Interviewer: The target is the bacterial UPF0225 protein HHL28_13285.

Target sequence: MDTCPCGSGRAYAQCCEPYLAGAAVPPTPEALMRSRYSAFAVNNIDYLEQTLLPETRADFNKAEVDQWSKEATWTGLDVRATEGGGEDDTEGWVEFVAKFRMQGKDLVHHETSRFQKAEGRWWYVDGIMGQRPRRVEKVGRNDPCPCGSGKKYKKCHGA

Starting minibinder: NIAKELRITESQLRNILYNFMPKYYDKNKEDFTEKEIKILKLLKRYMRQGMLYIFAKEEVEKILKQ

The predicted pose of the binder on its target:
């Protein structure tokens, strides 16, 4: 495997392989998410289990994950957005689109995954389909519109 | 409260209902059938495993057809 499956554009040995091999720990939620995608692509189920938040591992079904990992051809990963997950954060989110082929069908999985930092490393906690629901901030009529138009709220989405 | 019994947040429950059980999405439904609970438990597990939700559609359809 020459190019990393995670779509970073880097060689596997210089991207996700050190994480899957246990030689390094992913430093951010995005790095962890990319490494988990690579683990699916190379059928490394132990890595998928080991990177779950420890409290949630009891629900992990190795046989199901193994079967689906082997049945899919993993065709791409597009990281859409990240939130949190910096050096000073204890939570982070990664929105991504995973592409794969299964039994001749091209399929797409859109998820926002949540991560927590504990004991010096990031853990996968859970995910939801699509974008994370955004909290609606209270927007005054004279505040800038959150859409980024540059107009006041009352003259844009608040009209 | 089914979200509390399943140990998921209300937001997570709404995400599951919206995507897989839309007729219940806007309801304060408290009485779920055994099939519905089985589906909710399956979807919770996929959520926690980082599994691709697209695989869940096939499993949900199998349960509904039983």
């Amino acid at each position: 495997m020459d190019t990393c499956p995670c779509g970073s554009g880097r060689a596997y040995a210089q991207c996700c392989e050190p994480y899957l091999a246990g030689a390094a720990v992913p430093p951010t939620p995005e790095a962890l998410m990319r490494s988990r995608y690579s683990a699916f692509a190379v059928n490394n189920i132990d890595y998928l289990e080991q990177t779950l938040l420890p409290e949630t591992r009891a629900d992990f079904n190795k046989a199901e994950v193994d079967q689906w990992s082997k049945e899919a051809t993993w065709t791409g990963l597009d990281v859409r957005a990240t939130e949190g997950g910096g050096e000073d954060d204890t939570e982070g989110w990664v929105e991504f689109v995973a592409k794969f082929r299964m039994q001749g069908k091209d399929l797409v999985h859109h998820e926002t995954s949540r991560f927590q930092k504990a004991e010096g490393r990031w853990w996968y906690v859970d995910g939801i389909m699509g974008q994370r629901p955004r909290r609606v901030e209270k927007v005054g009529r004279n505040d800038p519109c959150p859409c980024g138009s540059g107009k006041k709220y009352k003259k844009c989405h608040g009209a | 409260n089914i979200a509390k019994e399943l140990r998921i947040t209300e937001s997570q429950l709404r995400n599951i209902l919206y995507n897989f059980m839309p007729k219940y999405y806007d309801k304060n439904k408290e009485d779920f059938t055994e099939k519905e609970i089985k589906i909710l438990k399956l979807l919770k597990r996929y959520m926690r495993q980082g599994m691709l939700y697209i695989f869940a559609k096939e499993e949900v359809e199998k349960i509904l057809k039983q």

Designer: All structures and changes in binding here are predicted, not measured.

Interviewer: The first mutant changes the binder's phenylalanine 55 to methionine. In helix 4, Phe55 rests against the target's Trp68, Phe100 and Met102. Could the swap weaken the interaction?

Designer: Unlikely; predicted binding stays similar, so the starting design remains the current lead. Met55 keeps only the Trp68 contact, but a flexible hydrophobic chain seems adequate here.

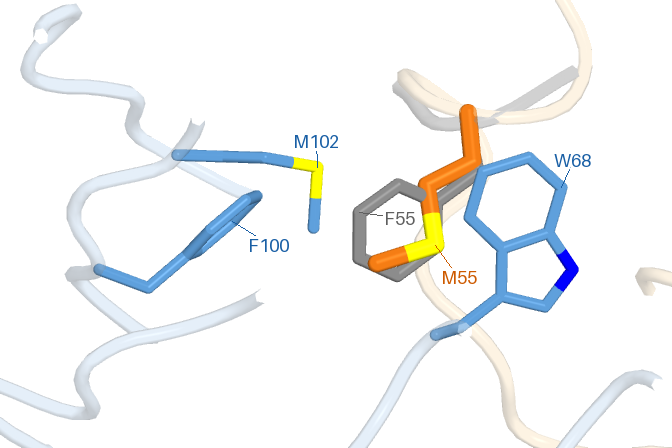
Phenylalanine 55 to methionine beside the target's Trp68, Phe100 and Met102, with the old side chain gray, the new one orange and target residues blue. Dashes in these pictures mark polar contacts in a single prediction; the description keeps to bonds found in a majority of the models.

Interviewer: If phenylalanine 55 to aspartate were adopted against that same patch, would it be worth keeping?

Designer: No, predicted binding declines, and the model cannot place the binder reliably. Burying a charge among hydrophobic side chains probably costs too much lost hydration.

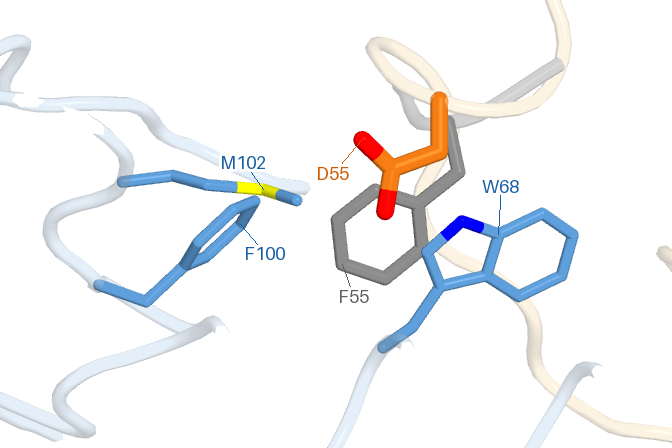
Phenylalanine 55 to aspartate, laid onto the earlier pose beside the target's Trp68, Phe100 and Met102.

Interviewer: In the binder's helix 2, Gln12 hydrogen-bonds to the target's Asp126. How would glutamine 12 to tyrosine change engagement?

Designer: It leaves predicted engagement about the same, so Gln12 stays. The tyrosine bonds to the backbone of the target's Gly127 and leans on Ile128, while the binder's Phe55 loses the target's Phe100. Gains and losses may cancel.

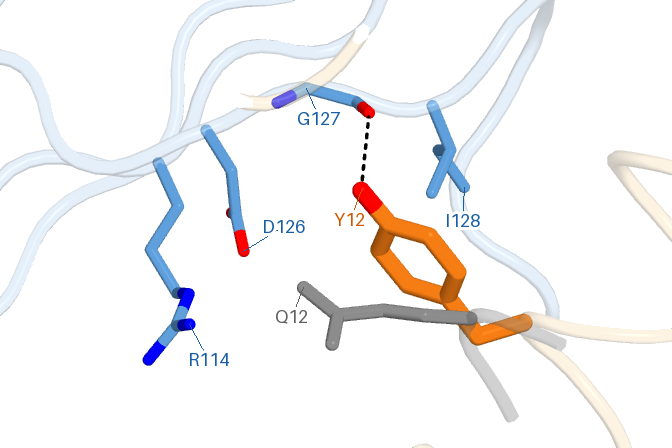
Glutamine 12 to tyrosine near the target's Asp126, Gly127 and Ile128.

Interviewer: Next come asparagine 19 to histidine and leucine 52 to phenylalanine. The binder's Asn19, in helix 2, touches the target's Met129, and its loop residue Leu52 meets the target's Trp74, Phe100 and His109. Does this mutant gain or lose affinity?

Designer: It gains predicted affinity and becomes the current lead. His19 still touches Met129, while Phe52 keeps the leucine's partners and adds the target's Phe40 and Ala98. The ring may fill this aromatic pocket better, though neither swap can take sole credit.

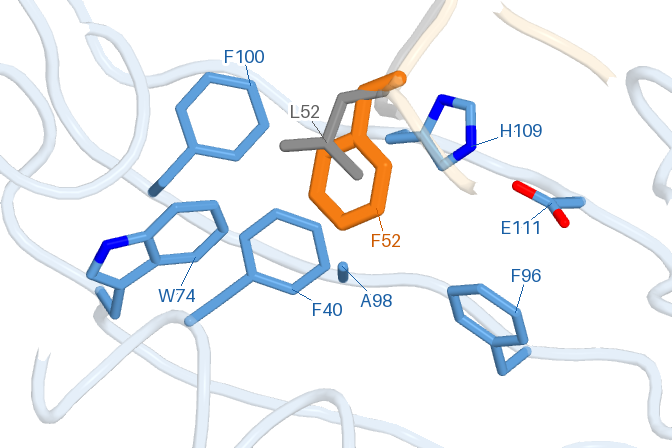
Leucine 52 to phenylalanine among the target's Phe40, Trp74, Ala98, Phe100 and His109.

Interviewer: The binder's Arg48, in helix 3, only grazes the target around Thr56, Asp59 and Val125. Which binds more tightly, the arginine 48 to tyrosine mutant or the current lead?

Designer: Neither; they look equivalent in the predictions, and Arg48 stays. Tyr48 lies against the target's Thr56 and Asp126, but a ring on that polar surface probably buries little of value.

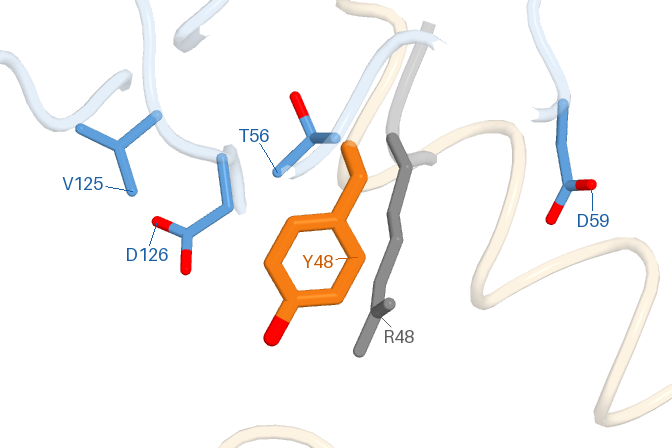
Arginine 48 to tyrosine near the target's Thr56, Asp59, Val125 and Asp126.

Interviewer: The binder's Ser11, in helix 2, just brushes the target's Pro133. Could serine 11 to tyrosine weaken the interaction?

Designer: Unlikely; it is predicted to strengthen it, and this becomes the current lead. Tyr11 settles against the target's Ile128 and Pro133 and hydrogen-bonds to the backbone of Gln131. It apparently spans a gap that serine is too short to fill.

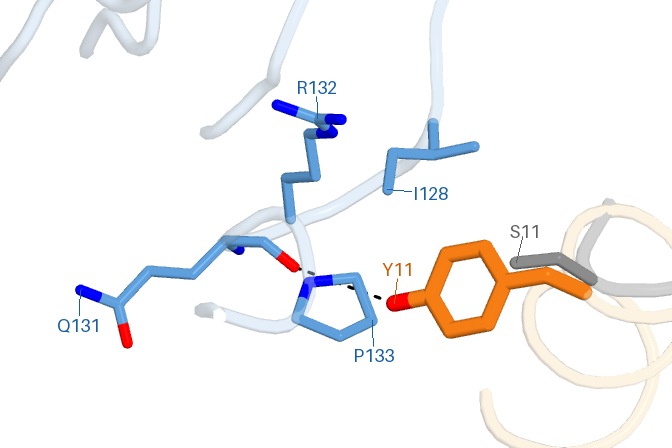
Serine 11 to tyrosine beside the target's Ile128, Gln131 and Pro133.

Interviewer: In helix 4, the binder's Tyr53 contacts the target's His109, Ile128 and Met129 and bonds to the Gly127 backbone. Would tyrosine 53 to phenylalanine be worth keeping?

Designer: Not especially; predicted binding barely changes, so it is dropped. The ring keeps its neighbors without the hydrogen bond. That suggests the hydroxyl adds little, although contacts also shift elsewhere and could mask a loss.

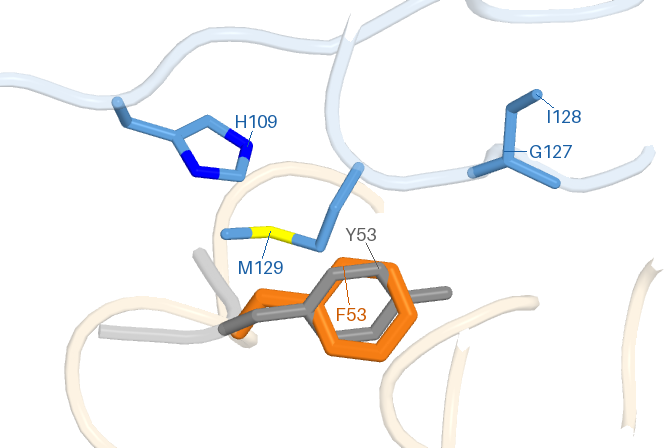
Tyrosine 53 to phenylalanine beside the target's His109, Gly127, Ile128 and Met129.

Interviewer: Now take asparagine 15 to leucine with phenylalanine 52 to proline. The binder's Asn15, in helix 2, touches the target's Ile128 and bonds to the Met129 backbone, while Phe52 fills the aromatic pocket. How does engagement change?

Designer: Predicted engagement weakens sharply, with no dependable pose, and both swaps are discarded. Proline could leave the pocket underfilled and distort the loop, and leucine cannot make asparagine's hydrogen bond. This mutant cannot separate those effects.

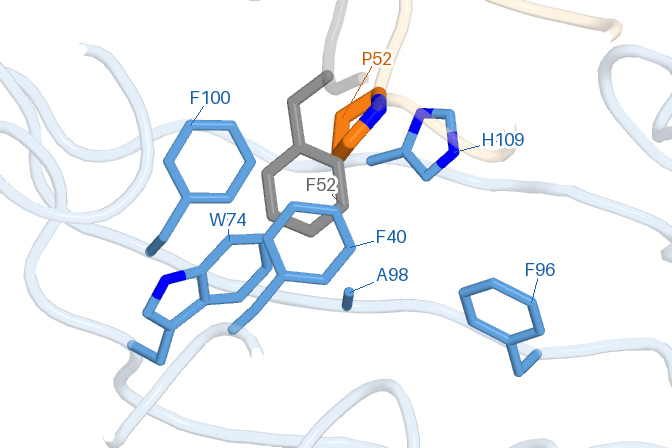
Phenylalanine 52 to proline among the target's Phe40, Trp74, Phe96, Ala98, Phe100 and His109.

Interviewer: The binder's Arg45, in helix 3, lies against the target's Asp59 and forms a salt bridge with Glu64. Tell me whether arginine 45 to phenylalanine gains or loses affinity.

Designer: It loses predicted affinity, so Arg45 stays. Phe45 still touches Asp59, but the salt bridge is gone. This acidic patch likely prefers a positive partner.

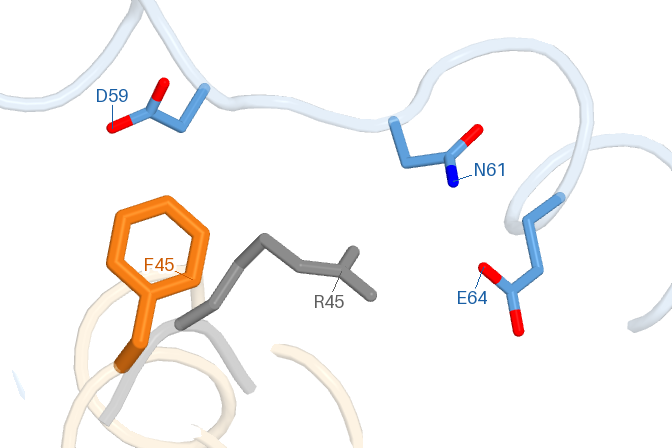
Arginine 45 to phenylalanine near the target's Asp59, Asn61 and Glu64.

Interviewer: Consider phenylalanine 52 to leucine with phenylalanine 55 to tryptophan. The former sits in the pocket, the latter against the target's Trp68, Phe100 and Met102. Which binds more tightly, this mutant or the current lead?

Designer: They are modelled as about equal, so neither swap is kept. The binder's Leu52 loses the target's Phe40, Phe96 and Ala98, and Trp55 touches only Trp68. A new hydrogen bond from the binder's Gly50 backbone to the target's Tyr124 may compensate, or the pocket may simply accept either side chain.

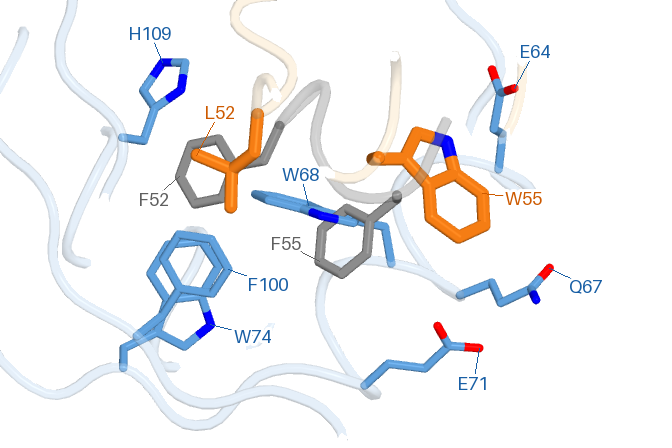
Phenylalanine 52 to leucine and phenylalanine 55 to tryptophan near the target's Trp68, Trp74, Phe100 and His109.

Interviewer: That Gly50, in the binder's loop, has only faint contact with the target's Arg36, Phe40 and Tyr124 in the current lead. Could glycine 50 to lysine weaken the interaction?

Designer: Yes, it likely weakens it, and Gly50 stays. Lys50 reaches the target's Leu52, Tyr124 and Val125 backbone. However, the binder's Met47 loses its backbone bond to Tyr124, and its Tyr46 loses a bond to the target's Glu64. The added bulk probably pushes neighbors out of place.

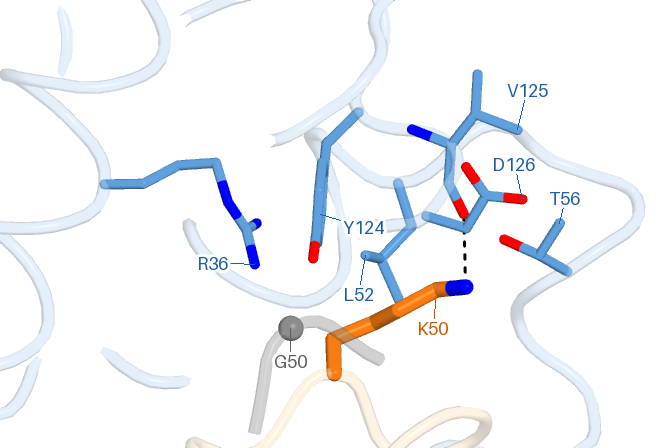
Glycine 50 to lysine near the target's Arg36, Leu52, Tyr124 and Val125.

Interviewer: What about asparagine 15 to leucine alone, where the binder meets the target's Ile128 and Met129 backbone? Would it be worth keeping?

Designer: No, predicted binding declines. Leu15 keeps Ile128 but loses the hydrogen bond, probably leaving a backbone group unsatisfied. The decline is milder than with Pro52 included, which suggests the proline does harm of its own.

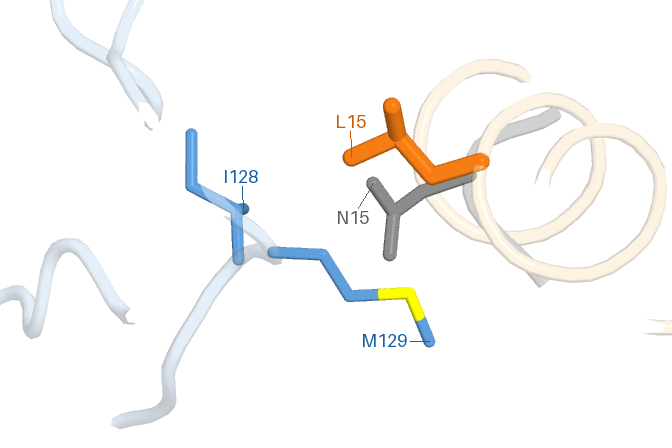
Asparagine 15 to leucine beside the target's Ile128 and Met129.

Interviewer: Return to the binder's Tyr53, against the target's His109, Ile128, Met129 and Gly127 backbone. How would tyrosine 53 to lysine change engagement?

Designer: It greatly strengthens predicted engagement, making this the current lead. Lys53 touches Met129, and its backbone bonds to His109. Meanwhile, the binder's Arg45 moves its salt bridge from the target's Glu64 to Asp59. These contacts don't explain so large a gain, though a long, positive side chain may suit the surroundings of the target's Glu111.

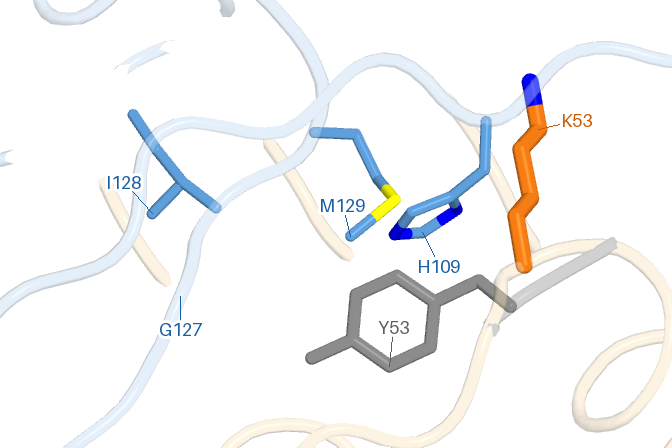
Tyrosine 53 to lysine beside the target's His109, Gly127, Ile128 and Met129.

Interviewer: Next are methionine 47 to arginine and methionine 51 to isoleucine. The binder's Met47, in helix 3, touches the target's Met129 and uses its backbone to bond with Tyr124 and Gly127. Met51, in the loop, rests on the target's Trp68. Is affinity gained or lost?

Designer: Predicted affinity rises, and both swaps enter the current lead. Arg47 keeps those contacts, adding a salt bridge to the target's Glu111 and a side-chain bond to the Gly127 backbone. Ile51 stays on Trp68. The charge pairing is a plausible cause, but the isoleucine may contribute too.

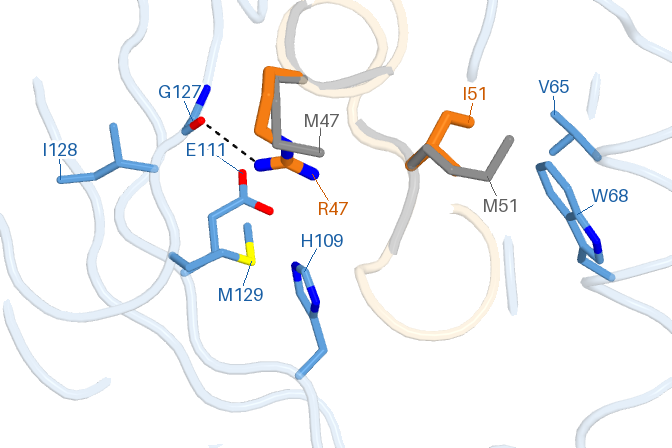
Methionine 47 to arginine and methionine 51 to isoleucine near the target's Trp68, Glu111, Gly127 and Met129.

Interviewer: The binder's Glu58, in helix 4, sits near the like-charged Glu71 of the target. Which binds more tightly, the glutamate 58 to aspartate mutant or the current lead?

Designer: Neither is predicted to have the edge, so Glu58 stays. The shorter Asp58 has no lasting contact with the target, which suggests that any repulsion it relieves is minor.

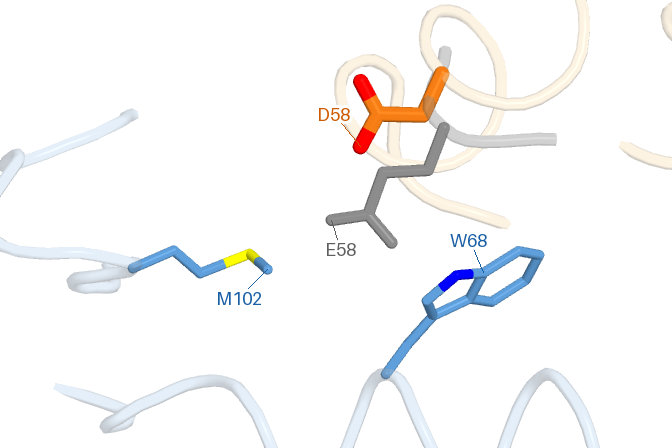
Glutamate 58 to aspartate near the target's Trp68 and Met102.

Interviewer: The binder's Arg47 pairs with the target's Glu111, and its Phe55 now meets the target's Trp68, Trp74 and Met102. Could arginine 47 to tyrosine with phenylalanine 55 to leucine weaken the interaction?

Designer: Yes, it likely does, and both are set aside. Tyr47 lies against the target's Gly127 and Ile128, keeping the backbone-to-backbone bond but losing the salt bridge and the Tyr124 bond. Leu55 touches the target's Trp68 and Phe100. Since position 55 tolerates methionine, I suspect the loss of arginine, though the swaps are not separated.

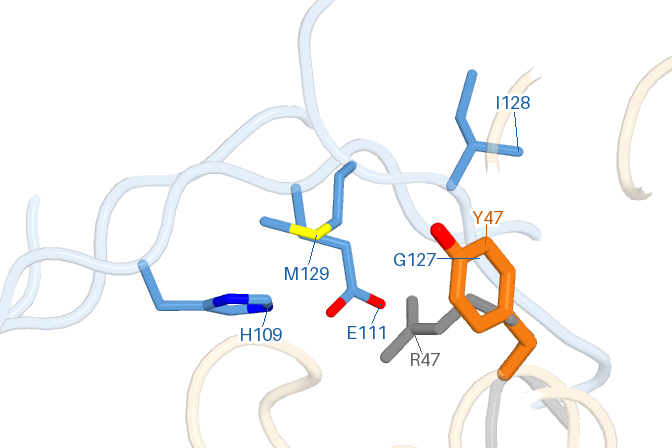
Arginine 47 to tyrosine near the target's Glu111, Gly127, Ile128 and Met129.

Interviewer: The binder's Lys53 touches the target's Met129 and bonds through its backbone to His109. Would lysine 53 to serine be worth keeping?

Designer: No, predicted binding falls steeply. Ser53 still contacts both residues, with a side-chain bond to His109, but the binder's Gln12 loses the target's Asp126 and its Asn15 loses Ile128. Lysine's length and charge may help seat the wider interface.

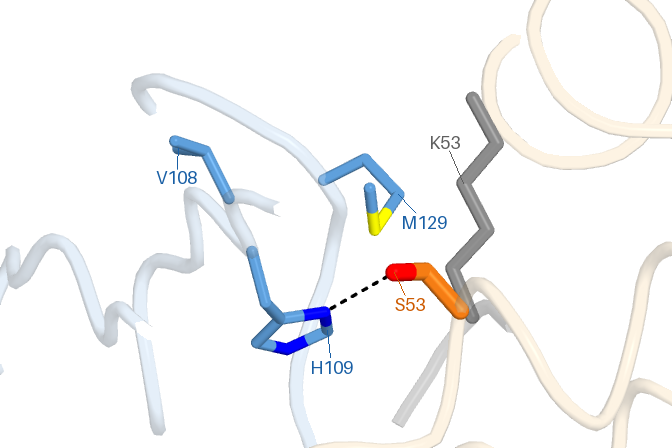
Lysine 53 to serine beside the target's Val108, His109 and Met129.

Interviewer: Which design is best overall?

Designer: The lead carrying Tyr11, His19, Arg47, Ile51, Phe52 and Lys53. It has a confidently modelled interface and is predicted to bind far better than the start.

Final sequence: NIAKELRITEYQLRNILYHFMPKYYDKNKEDFTEKEIKILKLLKRYRRQGIFKIFAKEEVEKILKQ

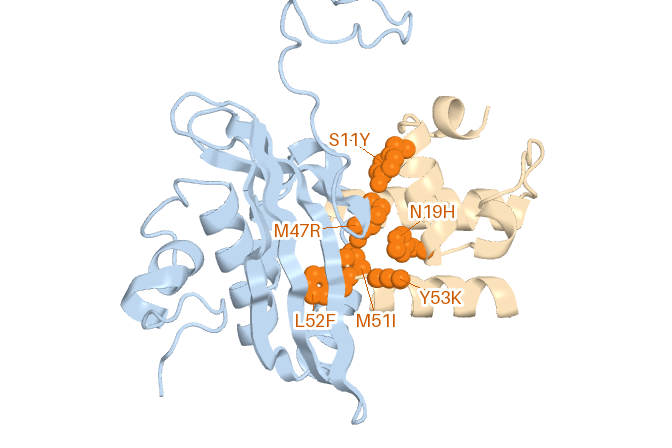
The final complex, with the target pale blue, the binder pale orange and side chains that differ from the start as orange spheres.

Interviewer: What does this target want from a binder?

Designer: The predictions favor hydrophobic side chains at binder positions 52 and 55, facing the target's Trp68, Trp74 and Phe100. They favor positive charge nearby: Arg45 for the target's Asp59 or Glu64, probably Arg47 for its Glu111, and above all Lys53. Along the target's stretch from Ile128 to Pro133, they favor Tyr11 and Asn15, which both cover the surface and hydrogen-bond to the backbone.

They disfavor aspartate at binder position 55, serine at 53, a bulky replacement for Gly50 and probably proline at 52. Trading the polar contacts of Asn15 or Arg45 for purely hydrophobic ones also lowers predicted binding.